The target is a putative pre-16S rRNA nuclease from a Planctomycetota bacterium. The binding site combines an exposed, partly aromatic strand and loop with neighboring helices rich in charged side chains.

Target sequence: MSQQAPPSAPPPPPPGKVLAVDPGERRIGFAISDPERKFSFPLTQIERTTPERDAIRVIELVKEERVVLIVVGLPLLGRGEEGASADRARALGTWLAQVTGLPIVYCDESYSTRLAEKKLWAAGLSHAQRKARRDAVAAQGILETWIESGCPEGRPDSAGP

The starting design is an 89-residue minibinder that meets this site with its first two helices: GLSPAERQAAKDRRRAREPMAYALGALEVAANAGNERKLRKLVGMLEYLSETAKDEDYRRRFRELYRQVKAAFDRGDYDEILRIVKYFQ

Predicted complex (target, then binder):
Amino acid sequence: MSQQAPPSAPPPPPPGKVLAVDPGERRIGFAISDPERKFSFPLTQIERTTPERDAIRVIELVKEERVVLIVVGLPLLGRGEEGASADRARALGTWLAQVTGLPIVYCDESYSTRLAEKKLWAAGLSHAQRKARRDAVAAQGILETWIESGCPEGRPDSAGP
Amino acid sequence: GLSPAERQAAKDRRRAREPMAYALGALEVAANAGNERKLRKLVGMLEYLSETAKDEDYRRRFRELYRQVKAAFDRGDYDEILRIVKYFQ
Repeated sequence: MSQQAPPSAPPPPPPGKVLAVDPGERRIGFAISDPERKFSFPLTQIERTTPERDAIRVIELVKEERVVLIVVGLPLLGRGEEGASADRARALGTWLAQVTGLPIVYCDESYSTRLAEKKLWAAGLSHAQRKARRDAVAAQGILETWIESGCPEGRPDSAGP
Repeated sequence: GLSPAERQAAKDRRRAREPMAYALGALEVAANAGNERKLRKLVGMLEYLSETAKDEDYRRRFRELYRQVKAAFDRGDYDEILRIVKYFQ
């Protein structure tokens, strides 16, 4: 029984890099994974301008990083309710799907901005340095949570009745 | 302005700089908290960056940071991790 198994197949290709998006009111934070989805890094943040200019920058980023999936942070109110911020996140996700052609998933972001600020404060950064990085680090937190949850692309509670 | 090669080099440097800053801060937080699981993940992240960063100077810096932090982590010497982080800041 432990005799020669067929030579093992080559390892499957990695699932591919994931881009996390933290949709802020004035800025959008971005984080990126490695292709095997083990790690997440803050990538950049951009100031929102027009949808047309923002689209150009997002398309360029997606192509450069070879992104195959986008995770959008979904801020929920207490008790899991969605409000205006969640509506904005979903509108952003719809727009990203249209602009990039990539699959979009949503990840609950329970106060990820406050956690990002805490991490930046502990690192001894000035307030200006923290402000320049806050949204990208918040996006990193969203992506880290998504990875630690098993990279869910279809949530069990969203799989239908 | 900048040539296409110069634009790409500047972009590569920026793309390495932000993960370096994040890694140093995350290492400090995790070491101060005694968070072995988070430190182990960060060590793996440093190894990945040391192999994949496109900016040559930052790739060397990631390799040196990885080497020193991994050695300290393997010894369980979290105070040394904090000293290493301060040196690289």

All structures and binding outcomes here come from computation, and none has been measured. Each design makes one substitution in the working design, meaning the best so far.

## Design 1: Tyr22 to His

Binder Tyr22, in helix 1, rests against target Pro42 and Gln140 and hydrogen-bonds to the latter. How should histidine compare?

Prediction: Binding is likely far weaker.

No reliable bound structure emerges. The shorter histidine probably cannot reproduce tyrosine's combination of packing and hydrogen bonding. Tyr22 stays.

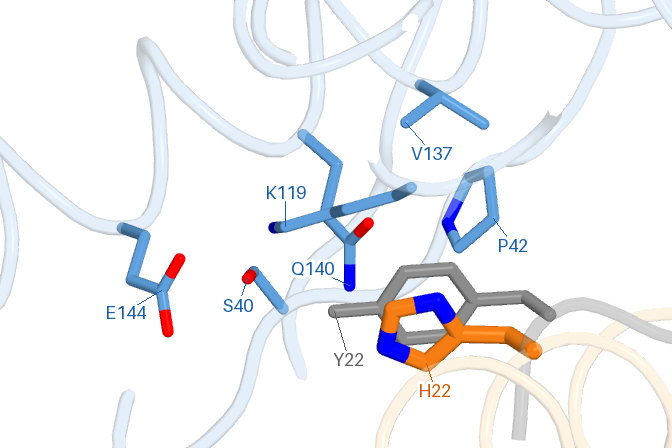
Tyr22 (gray) to His (orange), with target residues including Pro42 and Gln140 in blue. Only one of the repeated predictions is pictured each time, with dashes for its possible hydrogen bonds; the description keeps to bonds found in a majority of the models.

## Design 2: Leu49 to His

Binder Leu49, in helix 2, lies against target Phe41. Does histidine strengthen binding?

Prediction: No, binding weakens sharply.

The binder cannot be placed with confidence. A rigid, polar ring may fit poorly beside Phe41, and leucine is kept.

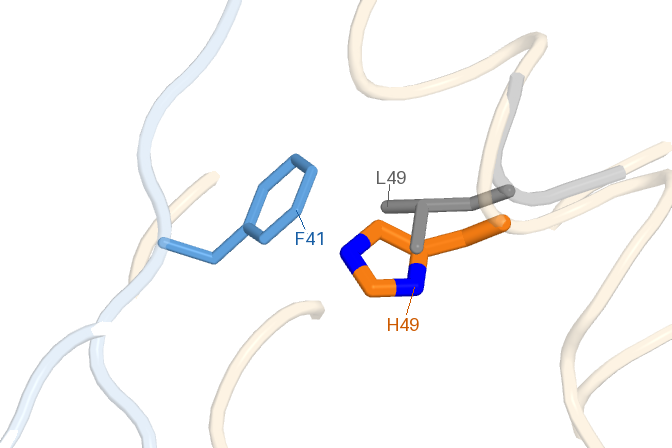
Leu49 to His, beside target Phe41.

## Design 3: Met45 to Ala

Also in binder helix 2, Met45 nestles against target Phe39 and Phe41. Would alanine be a step backward?

Prediction: Yes, binding worsens greatly.

The bound arrangement becomes uncertain. Alanine presumably leaves a gap where methionine covers the two aromatic rings, so Met45 remains.

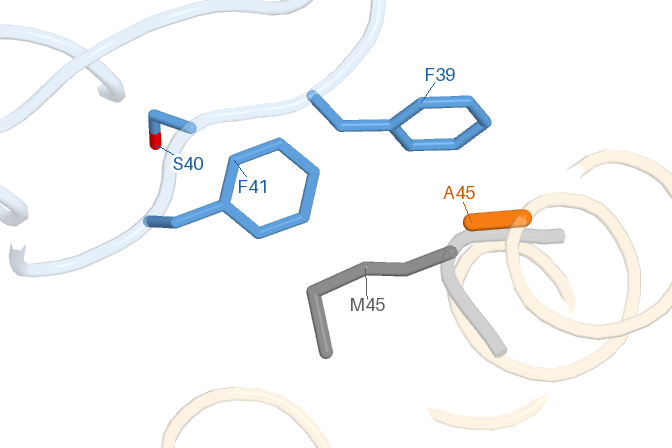
Met45 to Ala, overlaid on the earlier design's pose, with target Phe39 and Phe41.

## Design 4: Met45 to Tyr

Tyrosine now replaces the same methionine beside target Phe39 and Phe41. True or false: this variant and the working design bind about equally?

Prediction: False; the variant binds far worse.

Again there is no convincing complex. With both a small side chain and a bulky ring disfavored, methionine's slender flexibility seems to matter. It stays.

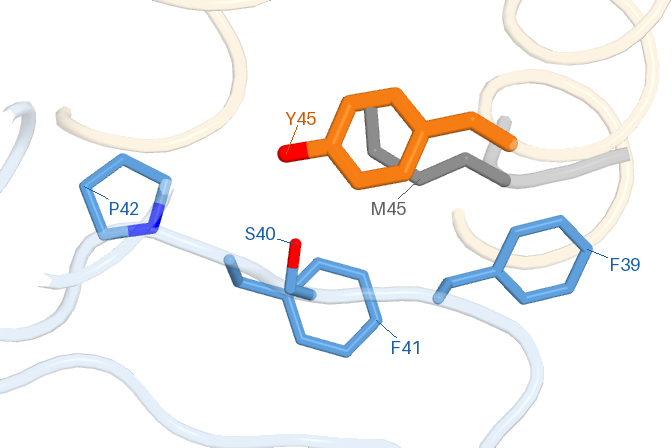
Met45 to Tyr, near target Phe39 and Phe41.

## Design 5: Glu28 to Ile

Binder Glu28, in helix 1, only grazes target Ala122 and Ala123. What should we expect from isoleucine?

Prediction: Binding likely improves.

Ile28 settles against Ala122, and binder Val29 gains contact with target Lys119, although binder Tyr48 loses target Pro35. A hydrophobic side chain plausibly suits this alanine patch better than a carboxylate, which prefers water. Ile28 joins the working design.

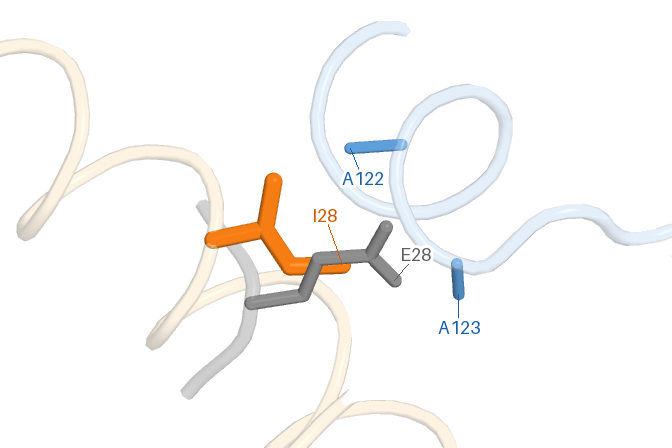
Glu28 to Ile, with target Ala122 and Ala123.

## Design 6: Val29 to Leu

Next along binder helix 1, Val29 touches target Lys118 and Lys119. Does leucine bring stronger binding?

Prediction: No; it roughly matches the working design.

Leu29 keeps both lysines and also reaches target Ala122, but the added contact brings no evident benefit. Valine is retained.

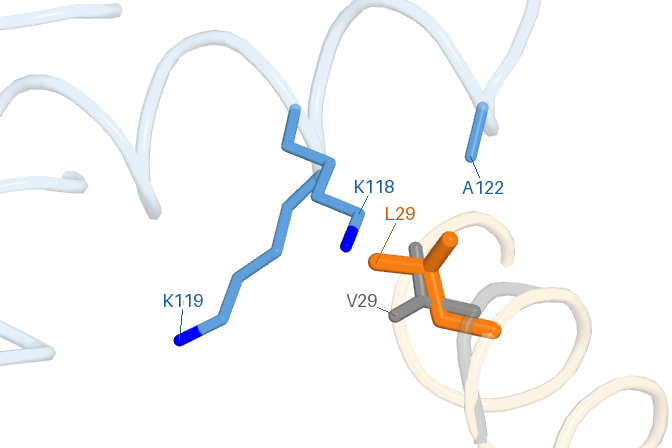
Val29 to Leu, with target Lys118, Lys119 and Ala122.

## Design 7: Val29 to Glu

Would replacing that valine with glutamate, beside target Lys118 and Lys119, set the binder back?

Prediction: Yes, binding worsens.

Glu29 merely brushes Lys119 and forms no salt bridge. Lysine has a long hydrocarbon stem, and valine and leucine may be using that surface. Val29 stays.

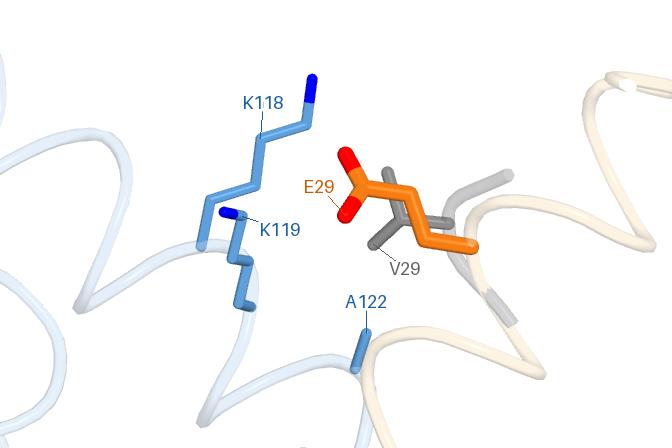
Val29 to Glu, near target Lys118 and Lys119.

## Design 8: Ala21 to Ile

Binder Ala21, in helix 1, scarcely reaches target Ala123 and Arg133. True or false: isoleucine leaves binding about the same?

Prediction: False; the variant binds better.

Ile21 fits against target Leu125 and Arg133, probably filling space that alanine leaves open. Elsewhere, binder Arg37 gains a salt bridge to target Glu148, which may contribute. The working design now carries Ile21 and Ile28.

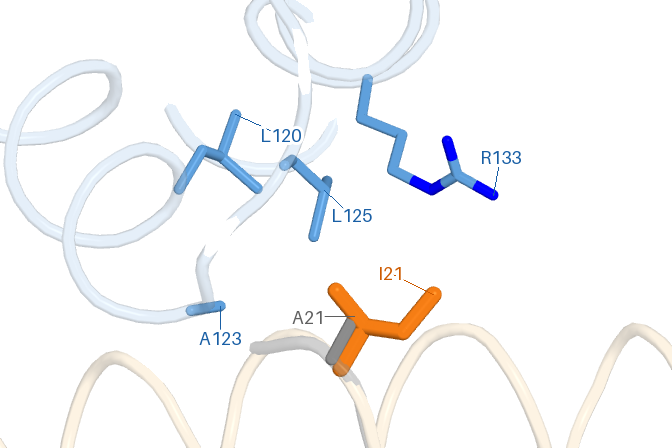
Ala21 to Ile, with target Leu120, Ala123, Leu125 and Arg133.

## Design 9: Glu18 to Asp

Binder Glu18, in helix 1, lies along target Arg133 and forms a salt bridge with it. How should the shorter aspartate fare?

Prediction: Binding is likely impaired.

Asp18 keeps both interactions, so local contacts do not explain the decline. The bridge from binder Arg37 to target Glu148 disappears, which could play a part. Glu18 is kept.

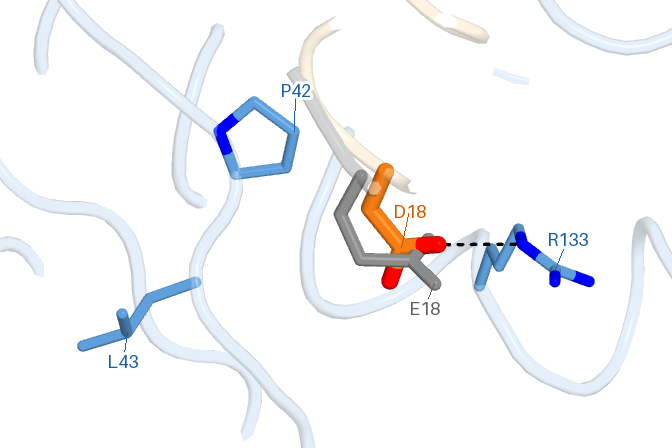
Glu18 to Asp, with target Pro42, Leu43 and Arg133.

## Design 10: Ala26 to Leu

Binder Ala26, in helix 1, makes only glancing contact with target Lys119. Does leucine tighten binding?

Prediction: No, binding weakens.

Leu26 presses against Lys119, but binder Val29 loses both that lysine and target Lys118. The larger side chain seems to displace useful packing, and alanine stays.

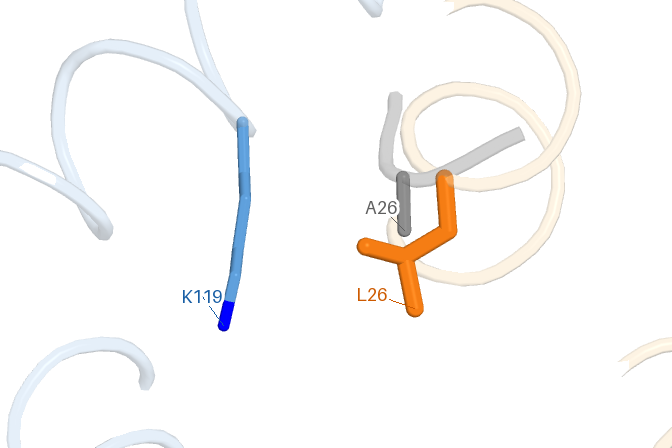
Ala26 to Leu, beside target Lys119.

## Design 11: Leu49 to Gln

Would glutamine be a step backward from binder Leu49, which leans on target Phe41?

Prediction: No, more like standing still.

Gln49 also contacts Phe41. Some polarity appears acceptable here, perhaps because glutamine can flex and present its methylene groups to the ring. The working design keeps leucine.

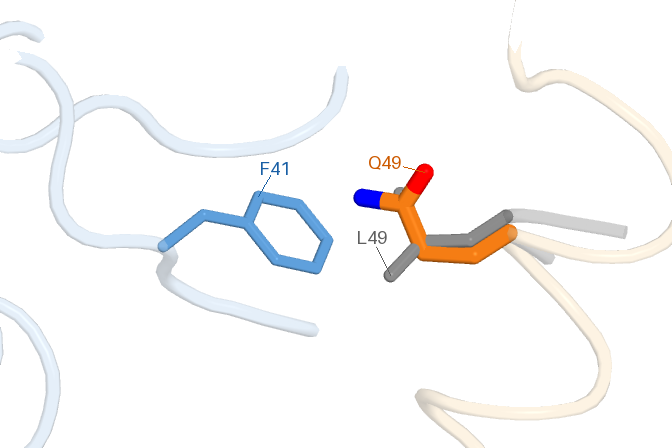
Leu49 to Gln, beside target Phe41.

## Design 12: Lys41 to Arg

Binder Lys41, in helix 2, forms a salt bridge with target Glu148. True or false: an arginine version binds about equally?

Prediction: True, about equally.

Arg41 preserves the bridge and adds packing against Glu148. Positive charge is probably what counts, and either residue supplies it. Lysine remains.

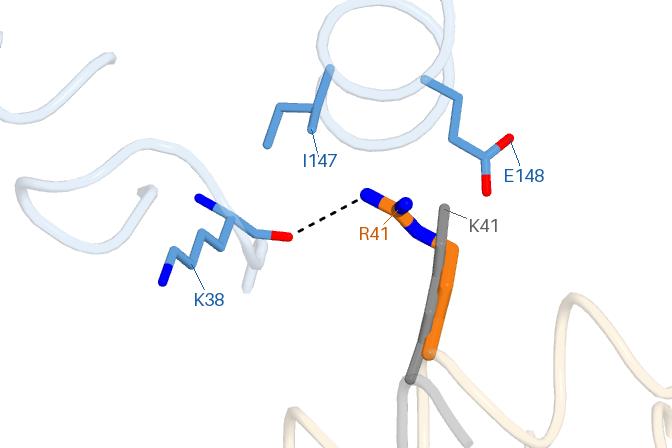
Lys41 to Arg, with target Lys38, Ile147 and Glu148.

## Design 13: Tyr48 to Ala

Binder Tyr48, in helix 2, spans target Asp34, Phe39 and Phe41. What is the expected effect of alanine?

Prediction: Binding likely falls below that of the working design.

Ala48 reaches only Phe39. Losing the broad ring probably leaves too much of this patch uncovered, so Tyr48 is retained.

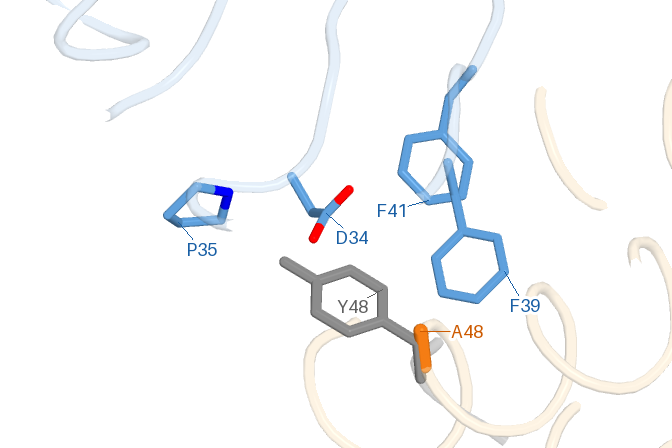
Tyr48 to Ala, with target Asp34, Pro35, Phe39 and Phe41.

## Design 14: Leu49 to Ile

Binder Leu49, against target Phe41, is exchanged for its isomer isoleucine. Does stronger binding result?

Prediction: No, binding gets weaker.

Ile49 still touches Phe41, so the contacts offer no explanation. Shape may matter more than hydrophobicity: leucine and glutamine both lack isoleucine's branch next to the backbone and histidine's ring. Leu49 stays.

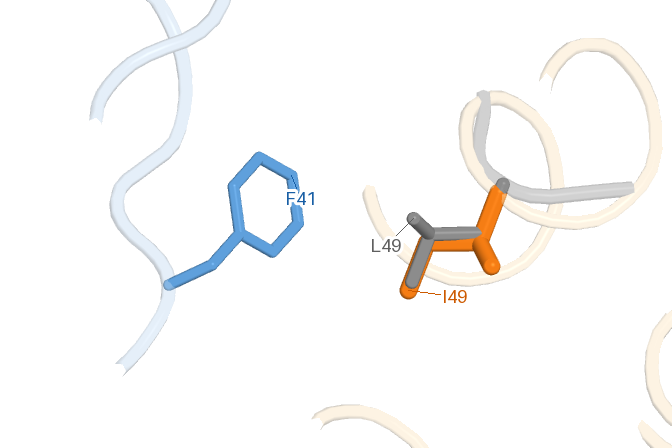
Leu49 to Ile, beside target Phe41.

## Design 15: Arg17 to Glu

Binder Arg17, in helix 1, sits near another positive charge, target Arg133. Would switching to glutamate be a setback?

Prediction: No, binding holds about level.

Glu17 removes the like-charge pairing but hardly reaches Arg133 and makes no salt bridge. This position may be too peripheral for charge to matter much. Arg17 is kept.

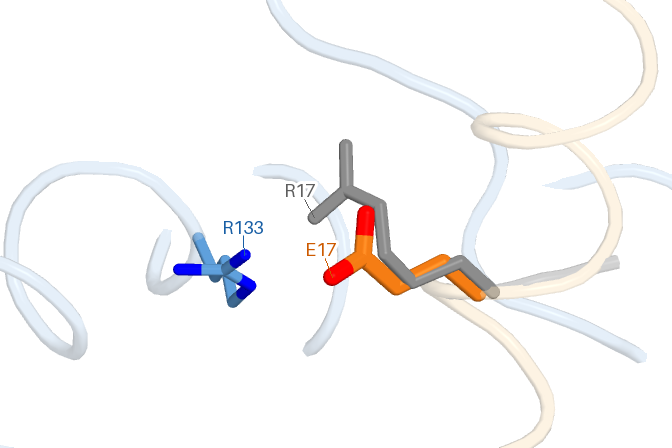
Arg17 to Glu, near target Arg133.

## Design 16: Tyr48 to Val

Valine replaces binder Tyr48, which covers target Asp34, Phe39 and Phe41. True or false: binding is about unchanged?

Prediction: False; the variant binds much worse.

Val48 touches both phenylalanines but loses Asp34, and binder Pro19 parts from Phe41. Lost size alone cannot explain a larger drop than with alanine. Valine's branching near the backbone may also disturb the helix or its seating. Tyrosine stays.

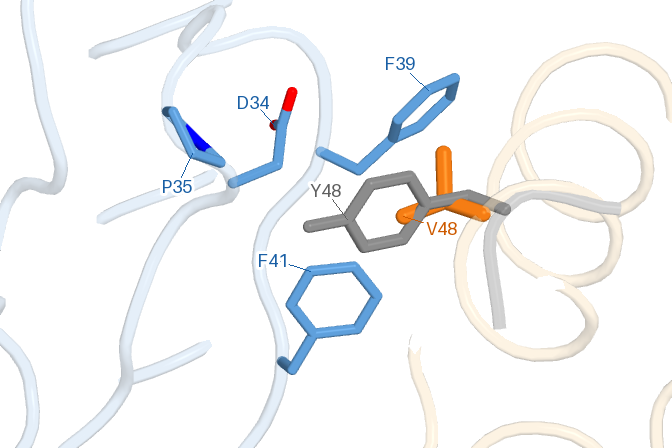
Tyr48 to Val, with target Asp34, Pro35, Phe39 and Phe41.

## What this target wants

The best design overall combines Glu28 to Ile with Ala21 to Ile and is predicted to bind far better than the start, with a confidently modelled interface.

Final sequence: GLSPAERQAAKDRRRAREPMIYALGALIVAANAGNERKLRKLVGMLEYLSETAKDEDYRRRFRELYRQVKAAFDRGDYDEILRIVKYFQ

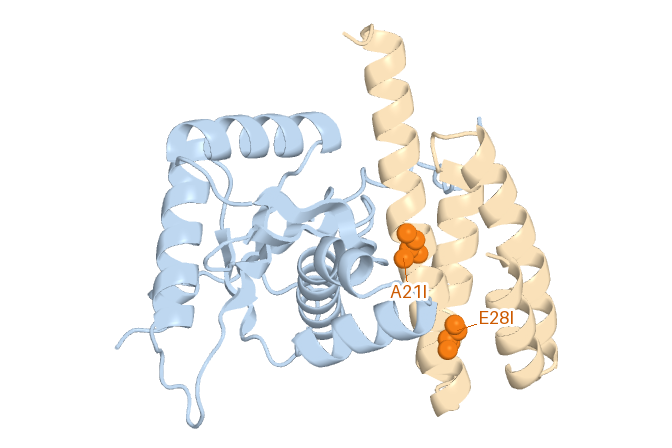
The final complex, with the target pale blue, the binder pale orange and the substituted side chains Ile21 and Ile28 as orange spheres.

The predictions favor a binder that closely covers target Phe39 and Phe41. On binder helix 2, that means flexible methionine at 45, broad tyrosine at 48, and leucine or glutamine at 49. On helix 1, they favor Tyr22 for packing and its hydrogen bond to target Gln140, isoleucines at 21 and 28 to reach target Leu125 and Ala122, and valine or leucine at 29 against the target's lysines.

Modelled salt bridges surround this packing. Binder position 18 prefers glutamate to aspartate opposite target Arg133, while position 41 accepts lysine or arginine opposite target Glu148. Binder Lys11, Arg15, Arg37 and Lys38 also pair with target glutamates, though their importance is untested.

In the binder, the predictions argue against histidine at 22 or 49, alanine or tyrosine at 45, small residues at 48, isoleucine at 49, leucine at 26 and glutamate at 29. They favor adding hydrophobic bulk where a side chain falls just short of a nonpolar patch, provided the main existing contacts survive.